Antibody changes against an Imm33 domain-containing protein

The target is the Immunity protein Imm33 domain-containing protein from Burkholderiales.

Target sequence: MSTLPRPDAPSPVLTGPGRCLATDKVVVDRQPVRFMYREAPMFAEDSGWRFLAGTESDEYMENPKHQRAHDLTVLASHDPSIVPHLEAPVGAAFQKPVKDGPFEDAGDWEADED

Starting antibody Fv, heavy chain (H:) then light chain (L:), each numbered sequentially: VH: QVQLQESGPGLVAPSQSLSITCTVSGFSLTDYEVNWVRQPPGKGLEWLGMINDDGDTAYNSALKSRLSISKDNSKSQVFLKMNSLHTDDTARYYCARAVYGPIHYWGQGTTLTVSS VL: DIVLTQSPASLSASVGETVTITCRASGNAIKEVAWYQQKQGKSPQLLVYYASLRADGVPSRFSGSGSGTQYSLKINSLQPDDFGSYYCQHLSSYNSTFGGGTKLEIK

Every structure and every shift in binding described here is computed, by a model that scores predicted interfaces; none of it is measured.

Round 1. Two light-chain changes are made to the parent, the design that each round builds on: L:I30T in CDR-L1 and L:Y49F in the framework. In the parent, L:I30 rests against the target's H85, F94 and E104, while L:Y49 only grazes the target's A9. The L:I30T, L:Y49F mutant should bind the target far less avidly than the parent, by the model's reckoning, so the parent stays. The model finds no trustworthy placement for the mutant, so its new contacts can't be read. One likely factor is that threonine is smaller and more polar than isoleucine, which suits a greasy neighbor like F94 less well, but the two changes are not separated.

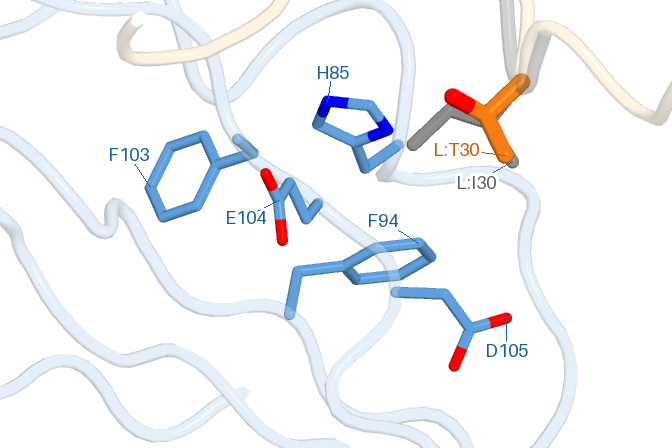
Close-up of L:I30T laid onto the earlier pose, with the old side chain gray, the new one orange and target residues H85, F94, F103, E104 and D105 blue. Dashes in these pictures mark polar contacts in a single prediction; the text counts only contacts that most of the models share.

Round 2. The changes are H:P102I in CDR-H3 and L:E32Q in CDR-L1. H:P102 has no steady contact with the target. L:E32 is busier: its side chain hydrogen-bonds to the target's H85 and to the backbone of F103, and it also lies against H85. Summary for H:P102I with L:E32Q: a large predicted setback, and the parent is kept. No reliable pose emerges to show what replaces those contacts. Glutamine is close to glutamate in size and still polar, so the missing negative charge may matter, though H:P102I could share the blame.

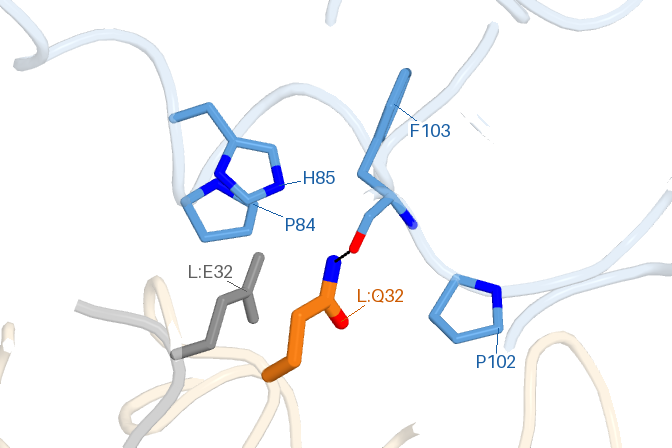
Close-up of L:E32Q with target residues P84, H85, P102 and F103.

Round 3. A single change, L:K31G, is made in CDR-L1. The parent's lysine lies along the target's P84 and forms a salt bridge with the target's E87. The predicted effect of L:K31G on target engagement is a sharp reduction relative to the parent, which remains in place. The mutant's pose is too uncertain to interpret, but glycine has no side chain with which to offer E87 a positive charge or to cover P84. Losing both is the probable cause.

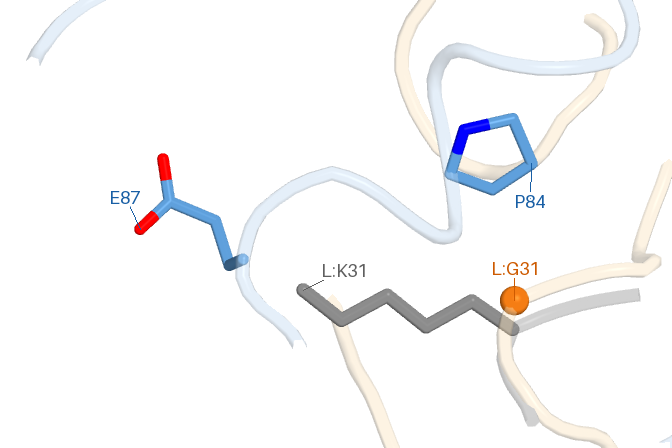
Close-up of L:K31G with target residues P84 and E87.

Round 4. L:E32K is tried alone. The parent still has the glutamate, bonded to the target's H85 and the backbone of F103. Binding is evaluated for L:E32K, which hurts it badly in the model, so the change is dropped. The binder can't be placed with confidence. Lysine swaps a negative charge for a positive one, and this probably costs the partnership with H85.

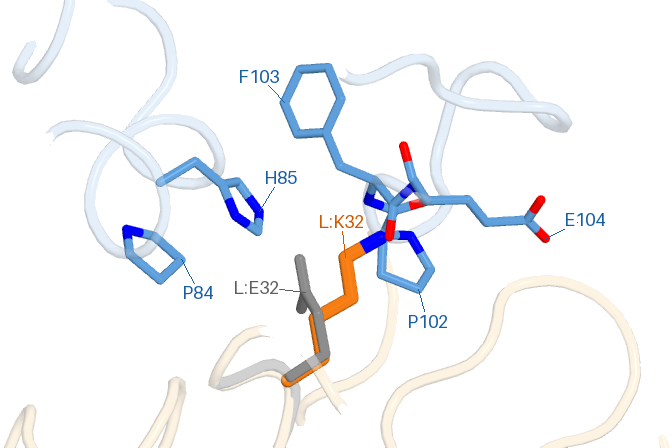
Close-up of L:E32K laid onto the earlier pose, with target residues P84, H85, P102, F103 and E104.

Round 5. Three changes come together: H:A98T in CDR-H3, L:I30N in CDR-L1 and L:S52L in CDR-L2. H:A98 and L:S52 make no steady contact with the target, whereas L:I30 covers the target's H85, F94 and E104. Grafting the three onto the parent is predicted to loosen its grip on the target greatly, and the parent is unchanged. The new contacts are unresolved. Asparagine is polar where isoleucine was greasy, a plausible weakness beside F94, but the trio can't be untangled.

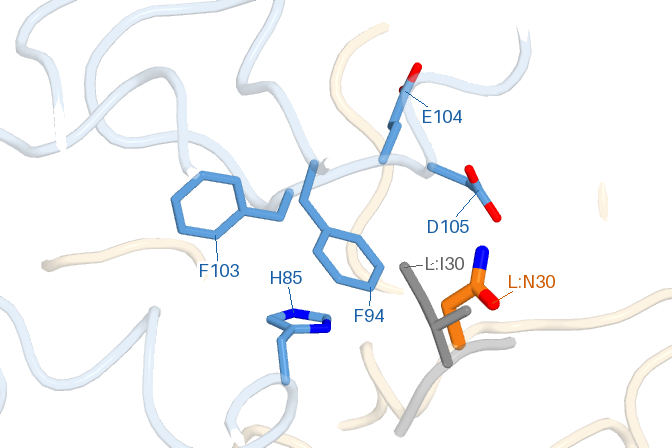
Close-up of L:I30N with target residues H85, F94, F103, E104 and D105.

Round 6. L:E32F puts an aromatic ring in CDR-L1 in place of the glutamate that bonds to the target's H85 and the backbone of F103. Introducing L:E32F is predicted to lower binding to the target by a large margin; the parent carries on. The model commits to no pose here. Phenylalanine is bulky and can't form the side-chain hydrogen bonds that glutamate made, which probably outweighs any gain in greasy surface.

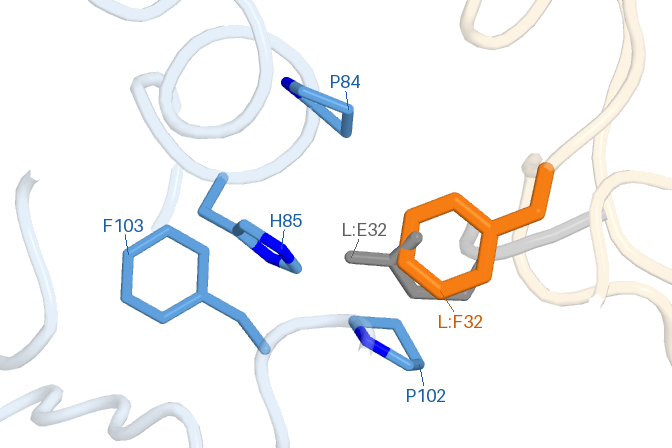
Close-up of L:E32F with target residues P84, H85, P102 and F103.

Round 7. H:E33A in CDR-H1 is paired with L:K31G in CDR-L1. H:E33 lightly brushes the target's D100 and G101; L:K31 holds its salt bridge to the target's E87 and lies against P84. The H:E33A, L:K31G mutant should bind the target far less avidly than the parent, the model predicts, and the parent stays. The pose is again unreliable. Since L:K31G alone was also predicted to be very damaging, the lost lysine may explain much of this, and H:E33A can't be judged from the pair.

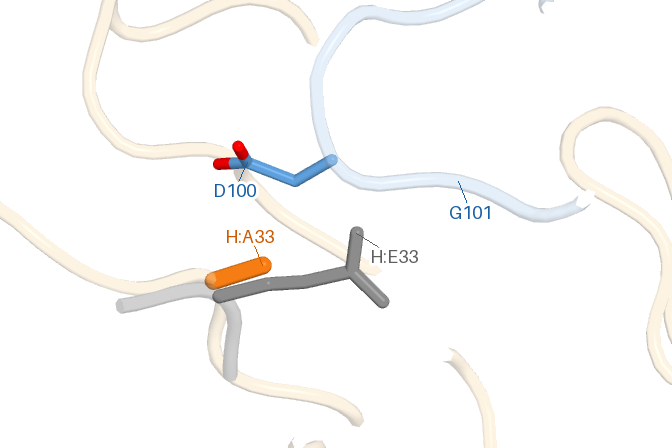
Close-up of H:E33A laid onto the earlier pose, with target residues D100 and G101.

Round 8. H:E33T in CDR-H1 is combined with L:E32Y in CDR-L1. The first replaces the glutamate near the target's D100 and G101, the second the glutamate bonded to the target's H85 and the backbone of F103. Summary for H:E33T with L:E32Y: a large setback, as predicted, and neither is carried forward. Nothing dependable can be said about the new contacts. Tyrosine keeps a polar hydroxyl but has no negative charge, which may be the shortfall at L:32; the effect of H:E33T stays hidden.

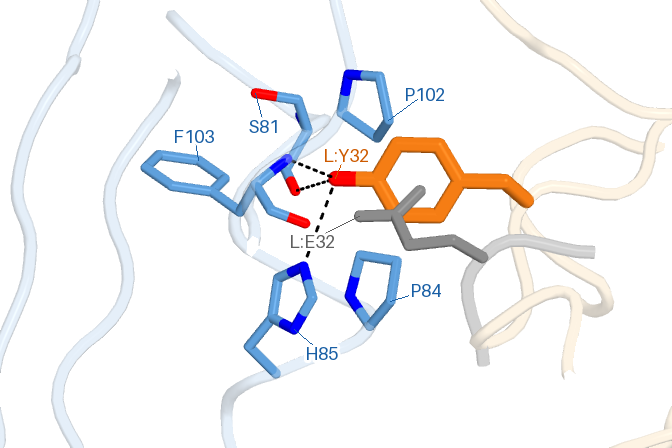
Close-up of L:E32Y with target residues S81, P84, H85, P102 and F103.

Round 9. The changes are H:D31S in CDR-H1, H:D53Y in CDR-H2 and L:S92G in CDR-L3. H:D31 has no steady contact and L:S92 just grazes the target's P102. H:D53 does more: it forms a salt bridge with the target's K99, and its backbone hydrogen-bonds to D100, although its acid sits near that like-charged residue. The predicted effect of the trio on target engagement is a steep drop relative to the parent, which is retained. No settled pose is available. Tyrosine can't replace the salt bridge to K99, a likely but unisolated cause.

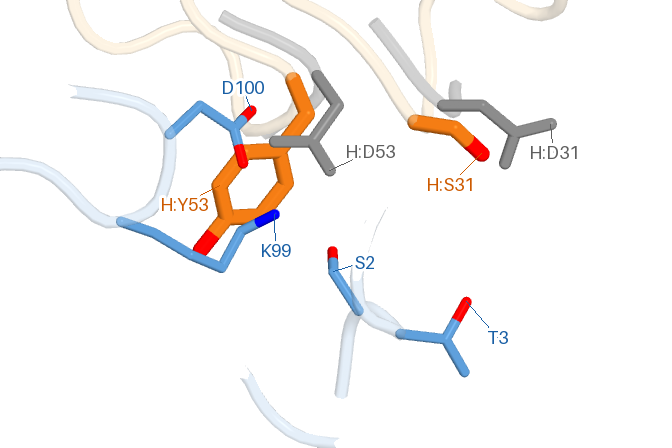
Close-up of H:D53Y and H:D31S laid onto the earlier pose, with target residues S2, T3, K99 and D100.

Round 10. L:E32L in CDR-L1 joins L:S92I in CDR-L3. The glutamate still bonds to the target's H85 and the backbone of F103, and L:S92 makes only slight contact with P102. Binding is evaluated for the pair, which hurts it severely in the model; the parent holds. The predicted pose is too vague to read. Leucine has neither charge nor hydrogen-bonding groups in its side chain, so it probably serves H85 poorly, while the part played by L:S92I is unknown.

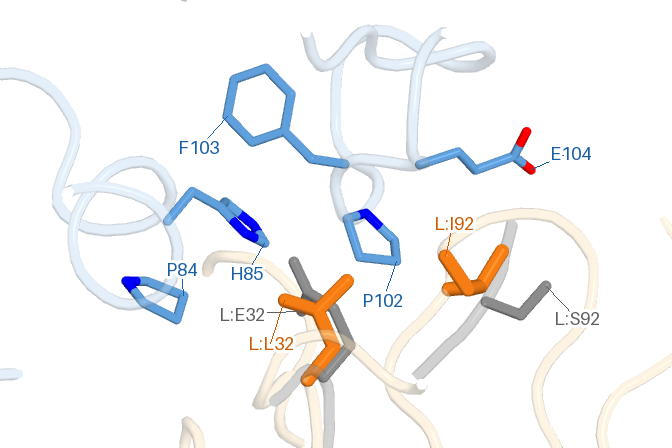
Close-up of L:E32L and L:S92I laid onto the earlier pose, with target residues P84, H85, P102, F103 and E104.

Round 11. H:Y105W in CDR-H3 and L:L91V in CDR-L3 are made together. H:Y105 has no steady contact with the target; L:L91 presses on the target's P102. Grafting both onto the parent is predicted to loosen its grip on the target greatly, so the parent remains. The model is unsure where the binder sits. Valine is smaller than leucine and might cover P102 less fully, but contacts alone don't explain so large a loss.

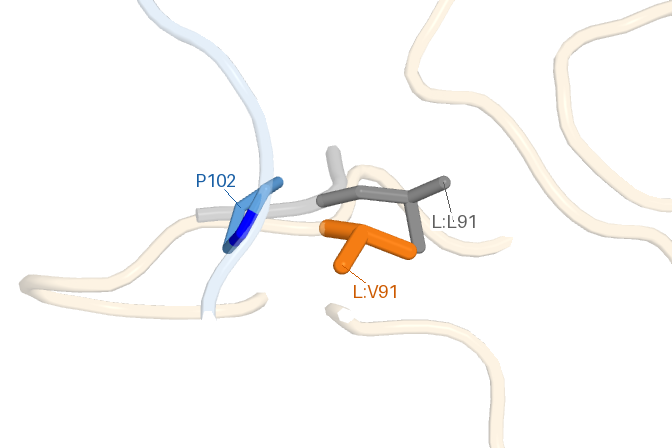
Close-up of L:L91V with target residue P102.

Round 12. The changes are H:E33S in CDR-H1, L:S52L in CDR-L2 and L:S92G in CDR-L3. H:E33 brushes the target's D100 and G101, L:S52 has no steady contact, and L:S92 grazes P102. Introducing all three is predicted to raise binding to the target, and the trio becomes the new parent. H:S33 now hydrogen-bonds to D100 through both its backbone and its side chain. L:L52 still lacks steady contact and L:G92 still only grazes P102. Nearby, L:S93 gains contact with P97 and a bond to the backbone of P102, while H:M50 loses V98. Replacing an acid beside the acidic D100 with a small, neutral hydroxyl probably helps, though the three changes share the credit.

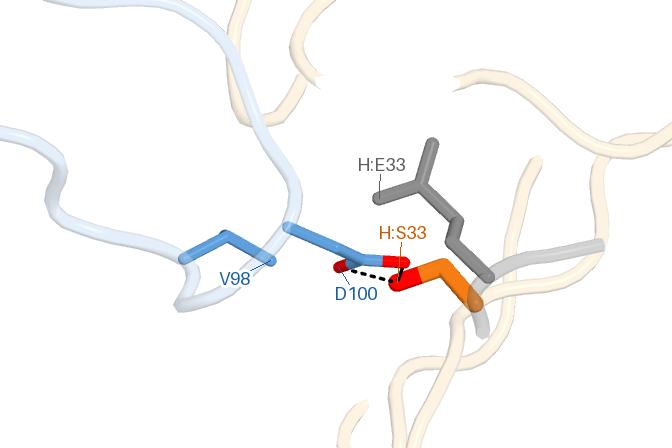
Close-up of H:E33S, with the old binder laid onto the new pose and target residues V98 and D100.

Round 13. H:N52I is a lone change in CDR-H2. The parent's asparagine has only a marginal touch on the target's V98. The H:N52I mutant should bind the target more avidly than the parent, according to the model, and it becomes the parent. H:I52 now sits firmly against V98. L:S93 also picks up contact with E104 but gives up its bond to the backbone of P102. A greasy side chain facing a greasy valine is the likely benefit.

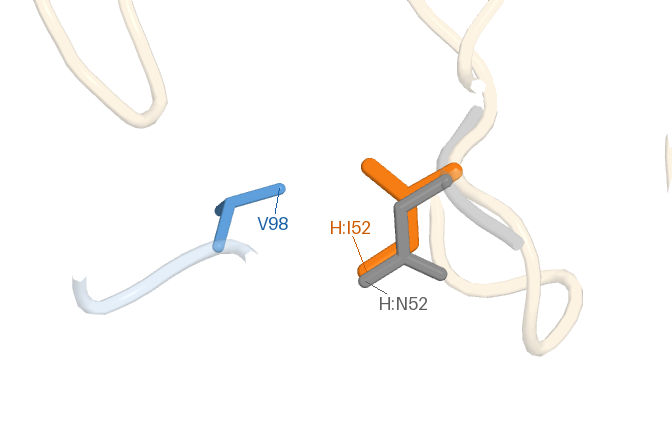
Close-up of H:N52I with target residue V98.

Round 14. H:Y32R in CDR-H1 is paired with L:G92K in CDR-L3. H:Y32 skims the target's D100, and L:G92 skims P102 and E104. Summary for H:Y32R with L:G92K: a predicted improvement, and both are carried forward. H:R32 hydrogen-bonds to T3 and lies against it, despite a like charge nearby on K99. L:K92 rests on E104, its opposite in charge. Elsewhere L:I30 regains F94 and L:S93 regains V98, but L:E32 loses its bond to the backbone of F103, and L:S93 loses P97 and a side-chain bond to E104. Longer, charged side chains probably reach polar partners better here, but the pair is not separated.

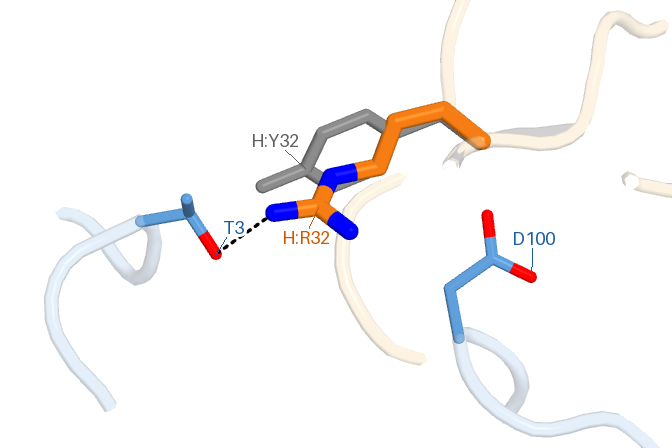
Close-up of H:Y32R, with the old binder laid onto the new pose and target residues T3 and D100.

Round 15. L:S93L is made alone in CDR-L3. The parent's serine sits against the target's V98, and its backbone hydrogen-bonds to E104. The predicted effect of L:S93L on target engagement is a large reduction relative to the parent, which stays. L:L93 does touch both P97 and V98, yet the backbone bond to E104 is gone, as are the contacts of L:I30 with F94 and L:K92 with E104. Leucine's extra bulk probably disturbs a close fit.

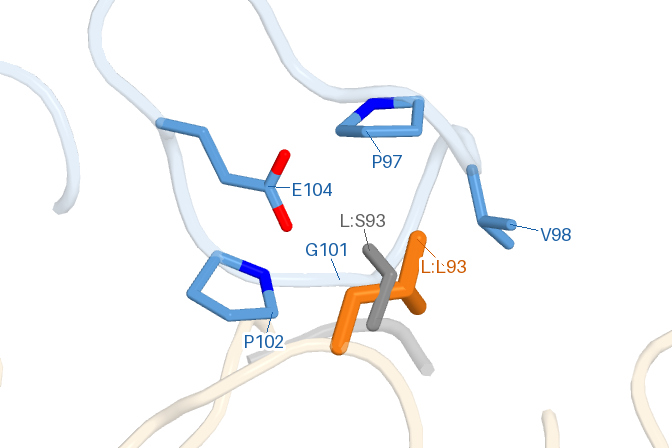
Close-up of L:S93L with target residues P97, V98, G101, P102 and E104.

Round 16. Three light-chain changes are combined: L:I30N in CDR-L1, L:L53V in CDR-L2 and L:K92H in CDR-L3. L:I30 covers the target's H85, F94 and E104, L:L53 grazes A9 and P80, and L:K92 rests on E104. Binding is evaluated for the trio, which hurts it badly in the model, and the parent is kept. L:N30 only skims P84 and H85, and L:V53 has no steady contact. L:H92 still reaches E104 and even hydrogen-bonds to it. The likeliest weak point is polar L:N30, a poor match for F94, though the grouping leaves doubt.

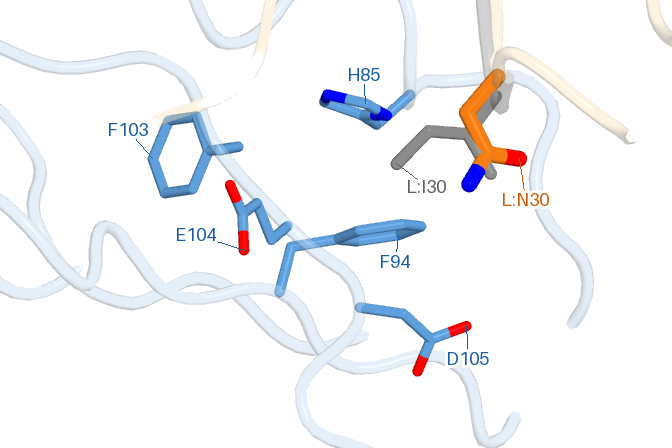
Close-up of L:I30N with target residues H85, F94, F103, E104 and D105.

Round 17. H:S33A changes one residue in CDR-H1. The parent's serine hydrogen-bonds to the target's D100 through both backbone and side chain. Grafting H:S33A onto the parent is predicted to loosen its grip on the target, by a plain rather than a large margin, so the parent stands. H:A33 keeps the backbone bond but not the side-chain one, and L:R54 gains contact with D8. Alanine lacks the hydroxyl, which probably accounts for the loss.

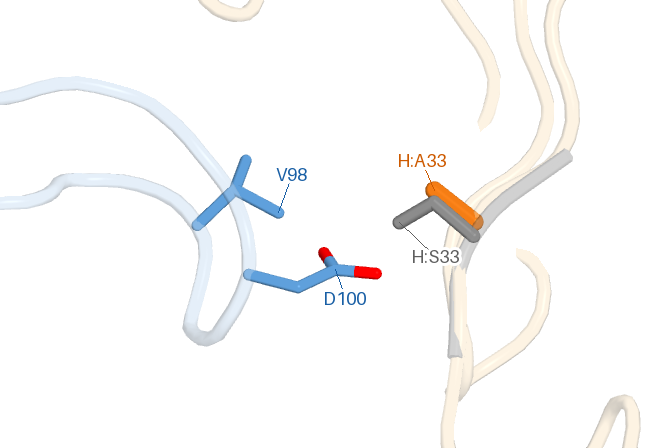
Close-up of H:S33A with target residues V98 and D100.

The overall best is the parent from round 14, which carries H:Y32R, H:E33S, H:N52I, L:S52L and L:S92K. It is predicted to bind far better than the starting antibody.

Final antibody Fv, heavy chain then light chain: VH: QVQLQESGPGLVAPSQSLSITCTVSGFSLTDRSVNWVRQPPGKGLEWLGMIIDDGDTAYNSALKSRLSISKDNSKSQVFLKMNSLHTDDTARYYCARAVYGPIHYWGQGTTLTVSS VL: DIVLTQSPASLSASVGETVTITCRASGNAIKEVAWYQQKQGKSPQLLVYYALLRADGVPSRFSGSGSGTQYSLKINSLQPDDFGSYYCQHLKSYNSTFGGGTKLEIK

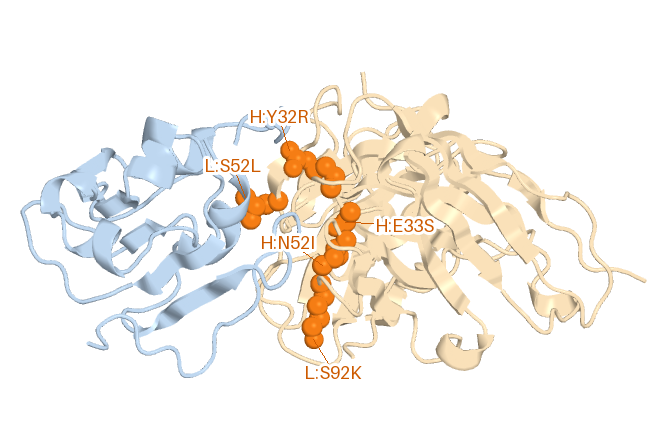
The whole final complex, target pale blue and binder pale orange, with side chains that differ from the start as orange spheres.

What this target wants from a binder, as the predictions have it, is charge and greasy surface each in its proper place. In CDR-L1, they favor a positive side chain at L:31 to pair with the target's E87, and glutamate at L:32 beside H85: five replacements there all came out far worse, two of them tested alone. A greasy residue at L:30 is favored beside F94, although its polar replacements were never tested alone.

On the heavy chain, serine at H:33 suits D100, and the loss with alanine points to its hydroxyl. Isoleucine at H:52 suits V98, a gain seen in isolation. An acid at H:53 fits K99, but the evidence there comes from a grouped round. Arginine at H:32 and lysine at L:92 are favored as a pair, reaching T3 and E104. H:Y100, which lies against several target residues and bonds to D100 backbone to backbone, looks worth keeping, though it was never varied.

The predictions advise against removing the charges at L:31 and L:32, placing a bulky leucine at L:93, or assuming that more greasy surface always helps: it is favored against V98 from H:52, but not in place of the glutamate at L:32.